# Fitting a nanobody to a helix and strand of RusA

The site on this target, a RusA family crossover junction endodeoxyribonuclease from Clostridioides mangenotii, poses a mixed chemical problem. A helical face presents tyrosines and a leucine among polar side chains, a nearby strand offers backbone hydrogen bonds, and lysines and arginines border both. A binder has to cover greasy surface while satisfying the polar groups around it. Everything said here about structures and binding comes from computation rather than measurement.

Target sequence: MKVEFTIPGECVSKDRPRFNNGHARTTDKTRYFEQSIKYLYGKRHYFEGLIIVSIDIYSKKPKNPSYIRPTKKDIDNMVKAVLDGLNGKAFKDDRYICELHASKHYSNDPRVEVTIEDLI

Starting nanobody: QVQLQESGGGLVQPGGSLRLSCAASGSIKDVPFFGWYRQAPGKQREQVATIIPEDITNYADSVKGRFTISRDNAKNTVYLQMNSLKPEDTAVYYCNAVEPTDDEPNKSSWGQGTQVTVSS

Structure prediction before any mutation:
């Protein structure tokens, strides 16, 4: 079984909570992102076994980038946000992911492309 | 797939208000994602405000506290209330809906856009 879907907008990074800053704002953006994944996934297949996950992240290109790929946010924190949104909706637990592929890119259409498939 | 039509754009002075409407061709009750985007001349299109089920919302930092996205399922319409408008809010505003499909990439629908001009 193979599922593909797209999450519109900029990916968030699941960073450590901060005190005395825009705390509510940071928490709201992460919570919103994870909730949007659950609704966008909808009635797609629920995976019950070992799975392979691919996550391709597309970020807005800044005016004068220092590199040809994004470096502002750590990819592992971005992946964590995506997986937390999928957890309990697409699969029981991310512990069943046996292969995880991730990439980040610049694009004029910021989004996250997700592929989930059975290992078989 | 819903068809979307924006209205309510126009010319307004700085500090003024406008309300944009996005009329859908069908029921919006089960649509998991609506967004307002804007594109200024020579700039990339940017996400301004989004709304998901249970009227959970998210805003770009540049409009937070000034703009409010809402939806009326009975009228199949999504709104963007824009207060305290600034010249930098000048753009074409687009309505977007994203619908899940069974195990395929999401379907995205866009309106034609409505011009908002903030100038004294």
């Amino acid at each position: 079984m193979k599922v593909e879907f797209t999450i519109p907008g900029e990916c968030v990074s699941k960073d450590r909570p901060r005190f005395n800053n825009g705390h509510a704002r940071t928490t709201d953006k992460t919570r919103y992102f994870e909730q949007s994944i659950k609704y966008l996934y909808g009635k797609r297949h629920y995976f019950e076994g070992l799975i392979i996950v691919s996550i391709d992240i597309y970020s807005k290109k800044p005016k004068n980038p220092s590199y040809i790929r994004p470096t502002k946010k750590d990819i592992d924190n971005m992946v964590k946000a995506v997986l937390d949104g999928l957890n309990g909706k697409a699969f029981k637990d991310d512990r069943y992911i046996c292969e995880l592929h991730a990439s980040k890119h610049y694009s004029n259409d910021p989004r996250v492309e997700v592929t989930i498939e059975d290992l078989i | 797939q819903v068809q979307l039509q924006e209205s309510g754009g126009g010319l307004v002075q700085p500090g003024g208000s406008l309300r944009l409407s996005c009329a859908a061709s069908g029921s919006i009750k089960d649509v998991p994602f609506f967004g307002w985007y804007r594109q200024a001349p020579g700039k990339q299109r940017e996400q301004v405000a989004t709304i998901i089920p249970e009227d959970i919302t998210n805003y770009a930092d540049s409009v937070k506290g000034r703009f409010t996205i809402s939806r009326d399922n009975a009228k199949n319409t999504v709104y963007l209330q824009m207060n305290s408008l600034k010249p930098e809010d000048t753009a074409v505003y687009y309505c977007n809906a994203v619908e899940p499909t069974d195990d395929e990439p999401n379907k995205s629908s866009w309106g034609q856009g409505t011009q908002v001009t903030v100038s004294s």

Both chains are numbered sequentially, without an antibody numbering scheme. Initially, the binder's CDR1 lies against target Pro8, Tyr39 and Leu40, CDR2 follows the helix from Lys29 to Tyr39, and CDR3 reaches the N-terminal strand and the Arg44 loop. Each round applies mutations to the parent sequence, the best design up to that point.

## Round 1: P32L

With P32L introduced, predicted affinity falls sharply. Binder Pro32 in CDR1 rests against target Tyr39, whereas the leucine variant has no reliable bound structure. Leucine is also hydrophobic, so proline's compact shape or its hold on the backbone probably matters.

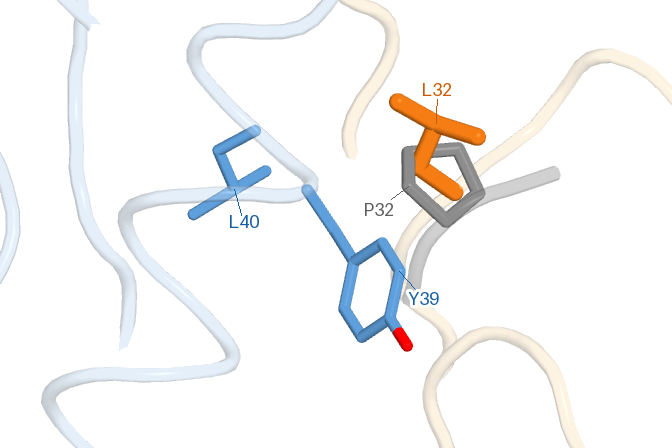
P32L near target Tyr39 and Leu40, with the old side chain gray, the new one orange and target residues blue. These views use one predicted model apiece and draw its polar contacts as dashes; a bond that most other predictions lack is treated as absent in the text.

## Round 2: T50I, T57I, V98S

Relative to the parent sequence, T50I, T57I and V98S greatly weaken the predicted association. In CDR2, Thr50 hydrogen-bonds to target Tyr32 and Thr57 grazes it, while Val98 in CDR3 covers target Leu40. The variant cannot be placed confidently. Losing the Thr50 hydroxyl or the greasy valine could each contribute.

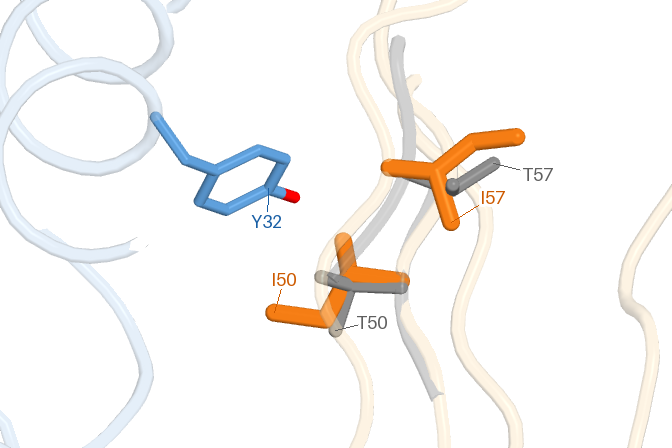
T50I and T57I near target Tyr32, with the variant laid onto the earlier pose.

## Round 3: D102I

D102I is probably a neutral change for predicted binding. Asp102 in CDR3 has no stable target partner, and isoleucine only brushes target Arg44, while binder Val98 gains contact with target Pro8. This peripheral position appears indifferent to the swap, and the parent sequence stays.

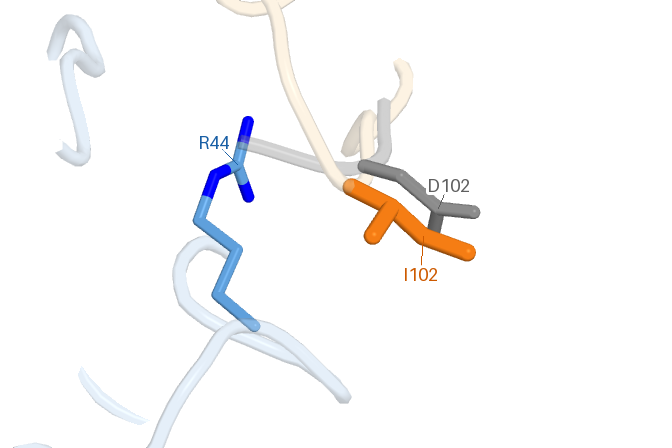
D102I beside target Arg44.

## Round 4: P100T, E104P, N106Y

Per the model, the CDR3 mutations P100T, E104P and N106Y probably impair recognition. Thr100 sits more firmly against target Leu40 than proline does, and Tyr106 reaches target Pro8. However, Pro104 loses the backbone hydrogen bond to target Arg44, and Tyr106 gives up asparagine's bonds to Arg44 and the Thr6 backbone.

Binder Phe33 also shifts from Pro8 toward the helix, and framework Gln44 releases target Asn108. The added nonpolar contact apparently cannot repay these losses.

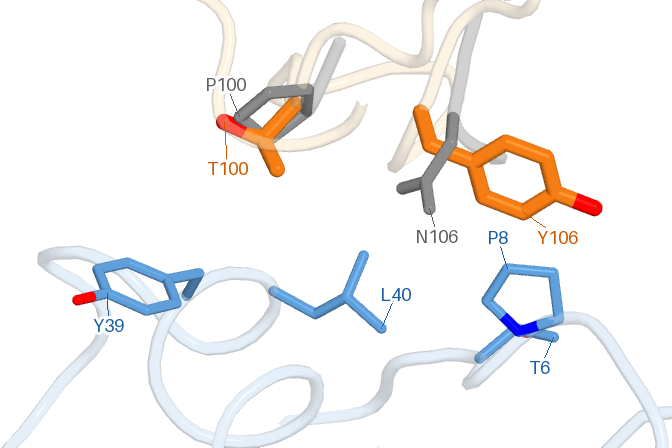
N106Y and P100T near target Thr6, Pro8, Tyr39 and Leu40, with the old binder laid onto the new pose.

## Round 5: F33L, Y59D, P105E

With F33L, Y59D and P105E introduced, predicted affinity holds steady. Leu33 in CDR1 keeps phenylalanine's contacts with target Pro8 and Leu40, so an aromatic ring seems dispensable. Asp59 in CDR2 loses the backbone hydrogen bond to target Lys29, while Glu105 in CDR3 trades contact with target Glu4 for hydrogen bonds to Thr6. Gain and loss may cancel, and the parent sequence is retained.

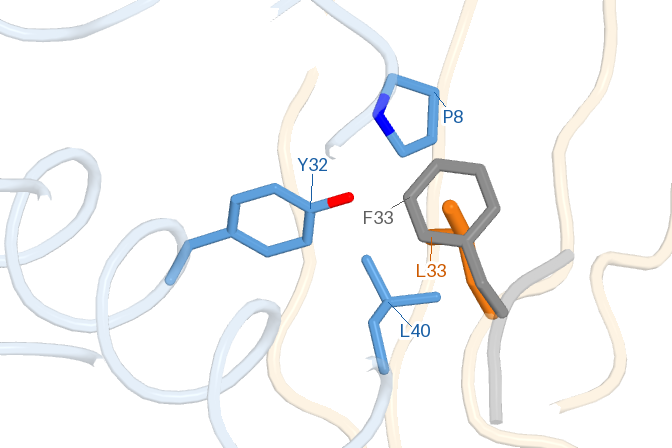
F33L among target Pro8, Tyr32 and Leu40.

## Round 6: T50S, I51V, I52L, D103R

Relative to the parent sequence, T50S, I51V, I52L and D103R leave the predicted association about the same. The conservative CDR2 mutations preserve their contacts: Ser50 still hydrogen-bonds to target Tyr32, Val51 still skims it, and Leu52 spans Tyr32, Gln35, Ser36 and Tyr39 as isoleucine does.

Arg103 abandons aspartate's contacts with target Met1, Val3 and His45, and binder Phe33 leaves target Leu40, with no evident net cost. These mutations are not carried forward.

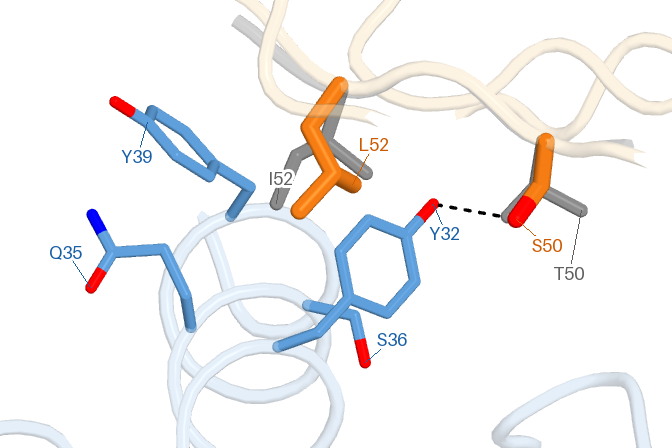
I52L and T50S against target Tyr32, Gln35, Ser36 and Tyr39.

## Round 7: T50D, P53L, P100L

T50D, P53L and P100L together are predicted to make a much worse binder. No dependable complex emerges. Aspartate puts a charge where the Thr50 hydroxyl meets target Tyr32, and the leucines replace rigid prolines, one against target Tyr39 and one at the fringe of Leu40 and Arg44. Any of these could be responsible.

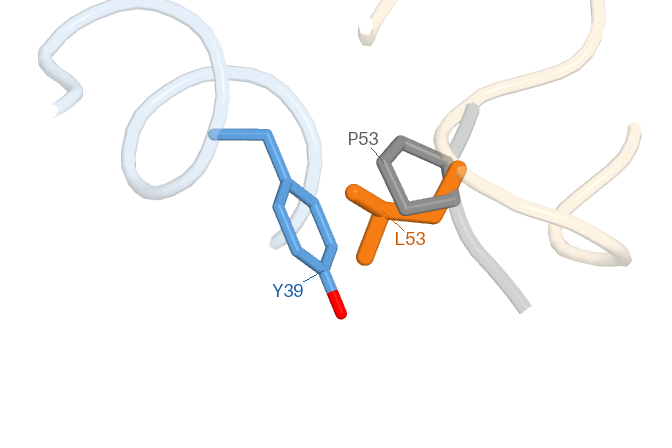
P53L near target Tyr39, with the variant laid onto the earlier pose.

## Round 8: T50V, P53I, E54P, T57I

Per the model, T50V, P53I, E54P and T57I probably impair recognition severely. The binding mode becomes uncertain. Valine matches Thr50 in shape but cannot make its side-chain hydrogen bond to target Tyr32. Moving proline from position 53 to 54 may also reshape the CDR2 turn beside target Tyr39.

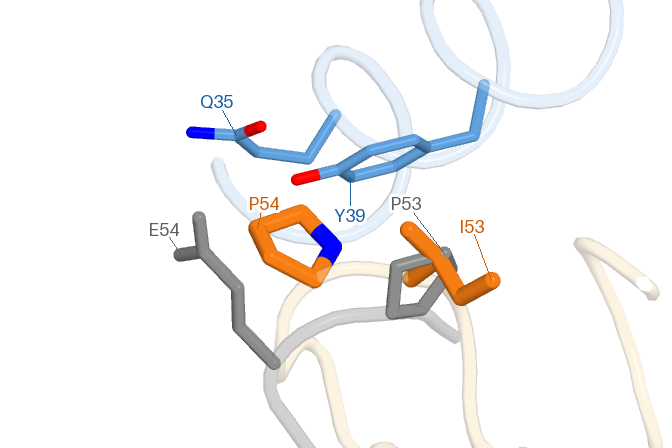
P53I and E54P near target Gln35 and Tyr39, with the variant laid onto the earlier pose.

## Round 9: P53L, T57I, P100A

With P53L, T57I and P100A introduced, predicted affinity falls. Leu53 still meets target Tyr39 and Ala100 settles against Leu40, but Ile57 loses threonine's light touch on Tyr32. Binder Ile56 and Val98 gain contacts, while Pro32 leaves target Tyr39, Phe33 leaves Leu40 and Ile52 leaves Gln35. This suggests a less favorable seating on the helix.

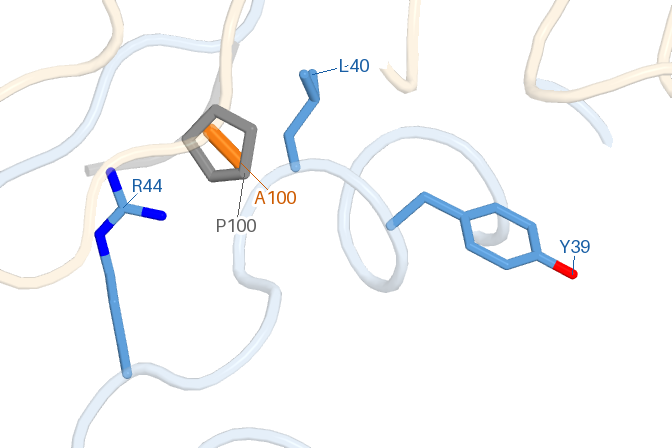
P100A near target Tyr39, Leu40 and Arg44.

## Round 10: F33M, I56S, E104G

Relative to the parent sequence, F33M, I56S and E104G greatly strengthen the predicted association. Each position keeps its partners: Met33 lies against target Pro8 and Leu40, Ser56 against Tyr32, and Gly104 retains the backbone hydrogen bond to Arg44. New backbone hydrogen bonds link binder Thr50 to target Tyr32 and binder Asp103 to target Glu4.

Smaller or more flexible residues may let the loops settle closer, although no single mutation can be credited. This variant becomes the parent sequence.

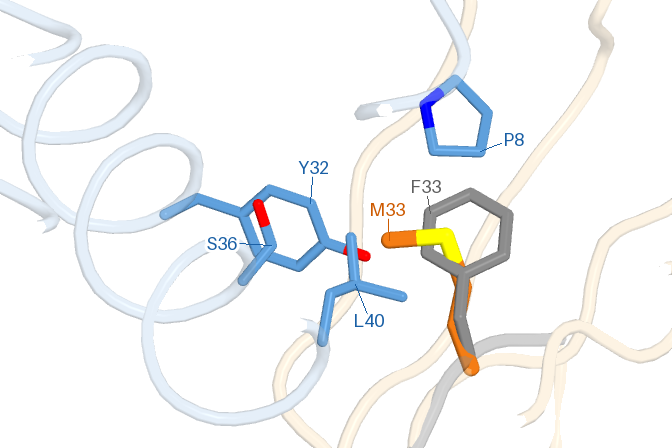
F33M among target Pro8, Tyr32, Ser36 and Leu40.

## Round 11: M33G

M33G is predicted to give a much worse binder. Glycine removes the side chain covering target Pro8 and Leu40, and the model finds no convincing complex. Since phenylalanine, leucine and methionine all reach this patch, the position probably needs hydrophobic bulk.

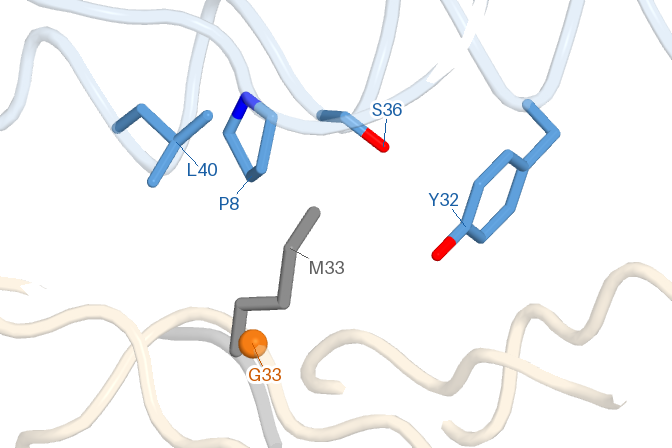
M33G near target Pro8, Tyr32, Ser36 and Leu40.

## Round 12: P53M, T57W, D103Y, P105Y

Per the model, P53M, T57W, D103Y and P105Y probably do severe harm to recognition. In the parent sequence, Pro53 and Thr57 border the target's tyrosines, Asp103 contacts its N-terminal strand and His45, and Pro105 lightly touches Glu4, Phe5 and Arg44. The variant has no trustworthy pose. Crowding is plausible, but its source is unresolved.

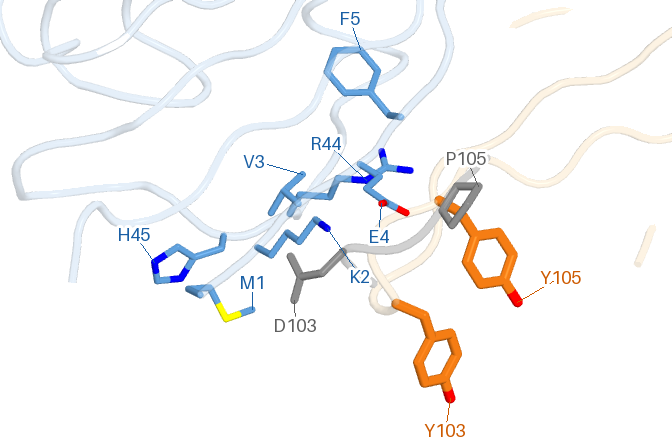
D103Y and P105Y near target Met1 to Phe5, Arg44 and His45, with the variant laid onto the earlier pose.

## Round 13: S56Y, N58T, P105L

With S56Y, N58T and P105L introduced, predicted affinity drops steeply. The variant cannot be docked with confidence. Tyrosine may crowd target Tyr32 where Ser56 fits, and threonine may miss the hydrogen bond from Asn58 to target Lys29. Leucine at 105 brings a larger nonpolar side chain to the strand's polar edge.

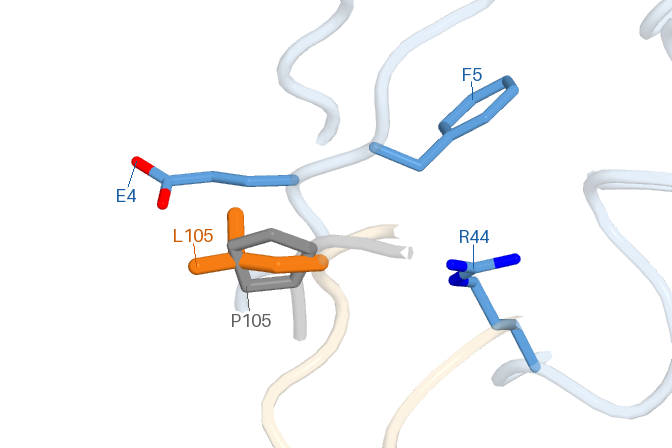
P105L near target Glu4, Phe5 and Arg44.

## Round 14: I51V, P53L, T57S

Relative to the parent sequence, I51V, P53L and T57S greatly weaken the predicted association. Leu53 still contacts target Tyr39, and Val51 and Ser57 still graze Tyr32, so local contacts explain little. Elsewhere, binder Thr50 loses its backbone hydrogen bond to Tyr32 and Asp103 leaves target Met1 and Val3. A subtle change in CDR2 shape may shift the whole binder.

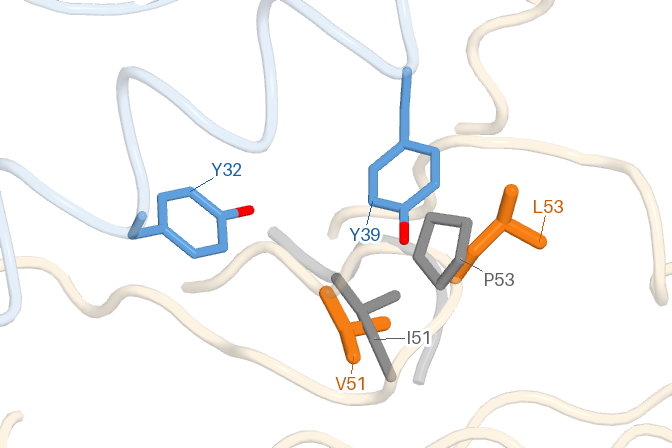
P53L and I51V near target Tyr32 and Tyr39.

## Round 15: T101R

T101R probably makes a better binder, according to the prediction. Thr101 in CDR3 only brushes target Arg44, and arginine extends that light contact to Tyr41 and Lys43. Binder Asn106 gains contact with target Phe5 and Thr6, while Asp103 releases Val3 and Glu4.

Charge attraction is an unlikely reason beside these basic residues, so the benefit may come from CDR3 repositioning. The parent sequence now includes Arg101.

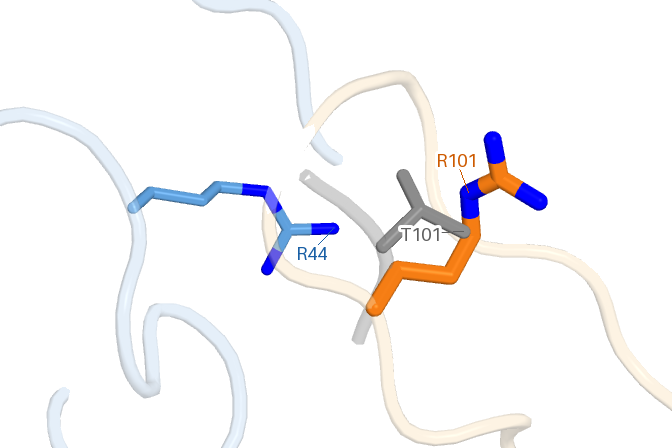
T101R beside target Arg44.

## Round 16: P32D, I51W, I52N, G104Y

Per the model, P32D, I51W, I52N and G104Y probably impair recognition heavily. No credible bound arrangement remains. Polar residues replace Pro32, which covers target Tyr39 and Leu40, and Ile52, which spans the helix. Large rings also arrive at position 51, near target Tyr32, and at 104, whose backbone bonds to Arg44. Lost hydrophobic contact and crowding could both contribute.

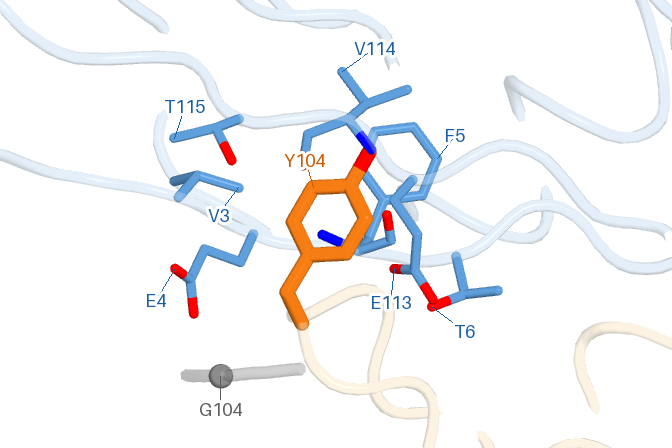
G104Y near target Val3 to Thr6 and Glu113 to Thr115, with the variant laid onto the earlier pose.

## Round 17: E54D, D102I, D103Y, P105N

With E54D, D102I, D103Y and P105N introduced, predicted affinity rises. Where Glu54 skims target Tyr39, Asp54 sits against it and adds a backbone hydrogen bond. Asn105 replaces proline's glancing contacts, lying against target Phe5 and hydrogen-bonding to Thr6 and its backbone. Ile102 stays peripheral, and position 103 has no steady partner before or after.

Binder Arg101 gains a backbone hydrogen bond to target Arg44, while Thr50 loses its backbone bond to Tyr32 and Asn106 leaves Phe5. The new polar contacts plausibly explain the gain, though none is tested alone. All four mutations enter the parent sequence.

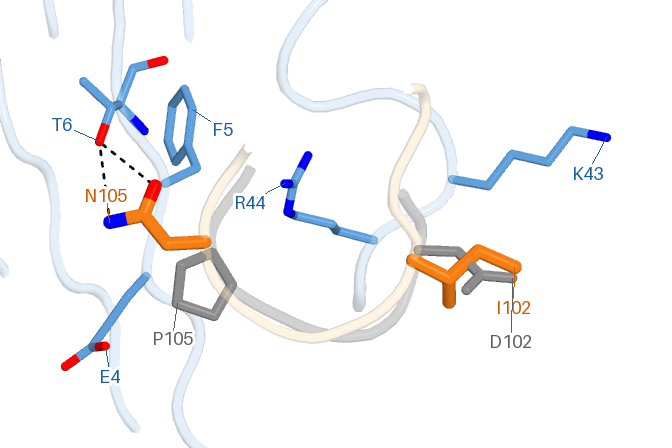
P105N and D102I near target Glu4, Phe5, Thr6, Lys43 and Arg44.

## Round 18: I52G

Relative to the parent sequence, I52G greatly weakens the predicted association. Without the CDR2 side chain bridging target Tyr32, Gln35, Ser36 and Tyr39, no well-defined complex forms. Together with the tolerance of leucine, this suggests a need for hydrophobic volume here.

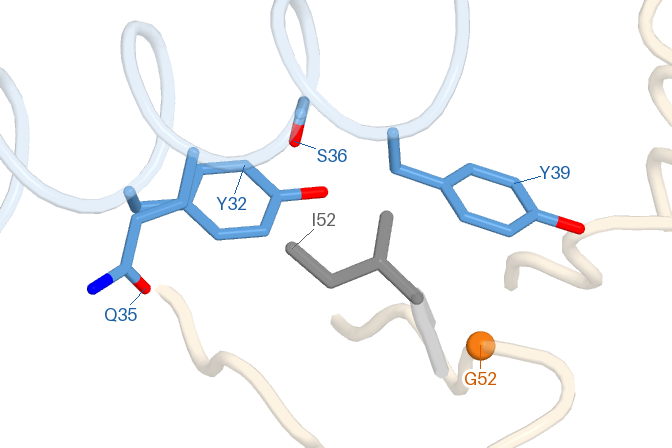
I52G facing target Tyr32, Gln35, Ser36 and Tyr39.

## What this target wants

The best design comes from round 17 and carries F33M, E54D, I56S, T101R, D102I, D103Y, E104G and P105N. It is predicted to bind far better than the starting nanobody, with a confidently modelled interface.

Final sequence: QVQLQESGGGLVQPGGSLRLSCAASGSIKDVPMFGWYRQAPGKQREQVATIIPDDSTNYADSVKGRFTISRDNAKNTVYLQMNSLKPEDTAVYYCNAVEPRIYGNNKSSWGQGTQVTVSS

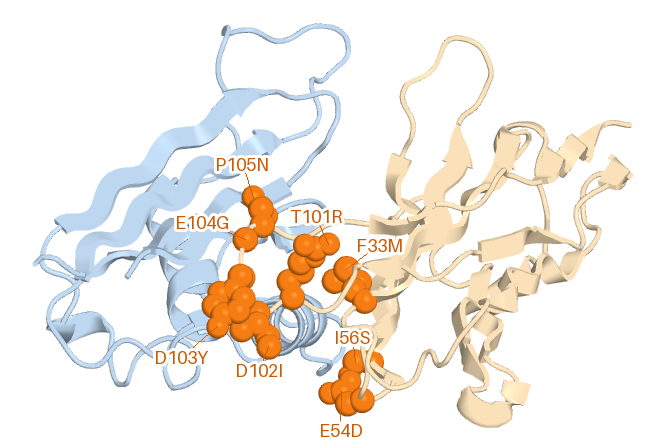
The whole final complex, with the target pale blue, the binder pale orange and side chains that differ from the start as orange spheres.

On the helical face, the predictions favor proline at binder position 32 against target Tyr39, a sizeable hydrophobe at 33 over Pro8 and Leu40, and isoleucine or leucine at 52 between the target's tyrosines. Single mutations support the importance of all three positions. Combined mutations suggest keeping a small hydroxyl side chain at 50 for target Tyr32, with Ser56 and Asn58 nearby and Val98 over Leu40.

Along the strand and Arg44 loop, the predictions favor hydrogen bonding: asparagines at binder positions 105 and 106 for target Thr6, and the backbones of Arg101 and Gly104 for Arg44. Positions 102 and 103 appear more permissive.

The predictions argue against glycine at 33 or 52, leucine at 32, and bulky nonpolar residues at 105 or 106, the last on combined evidence only. Every variant replacing Pro53 or Thr57 also fares worse. Neither is mutated alone, but keeping both is the cautious choice.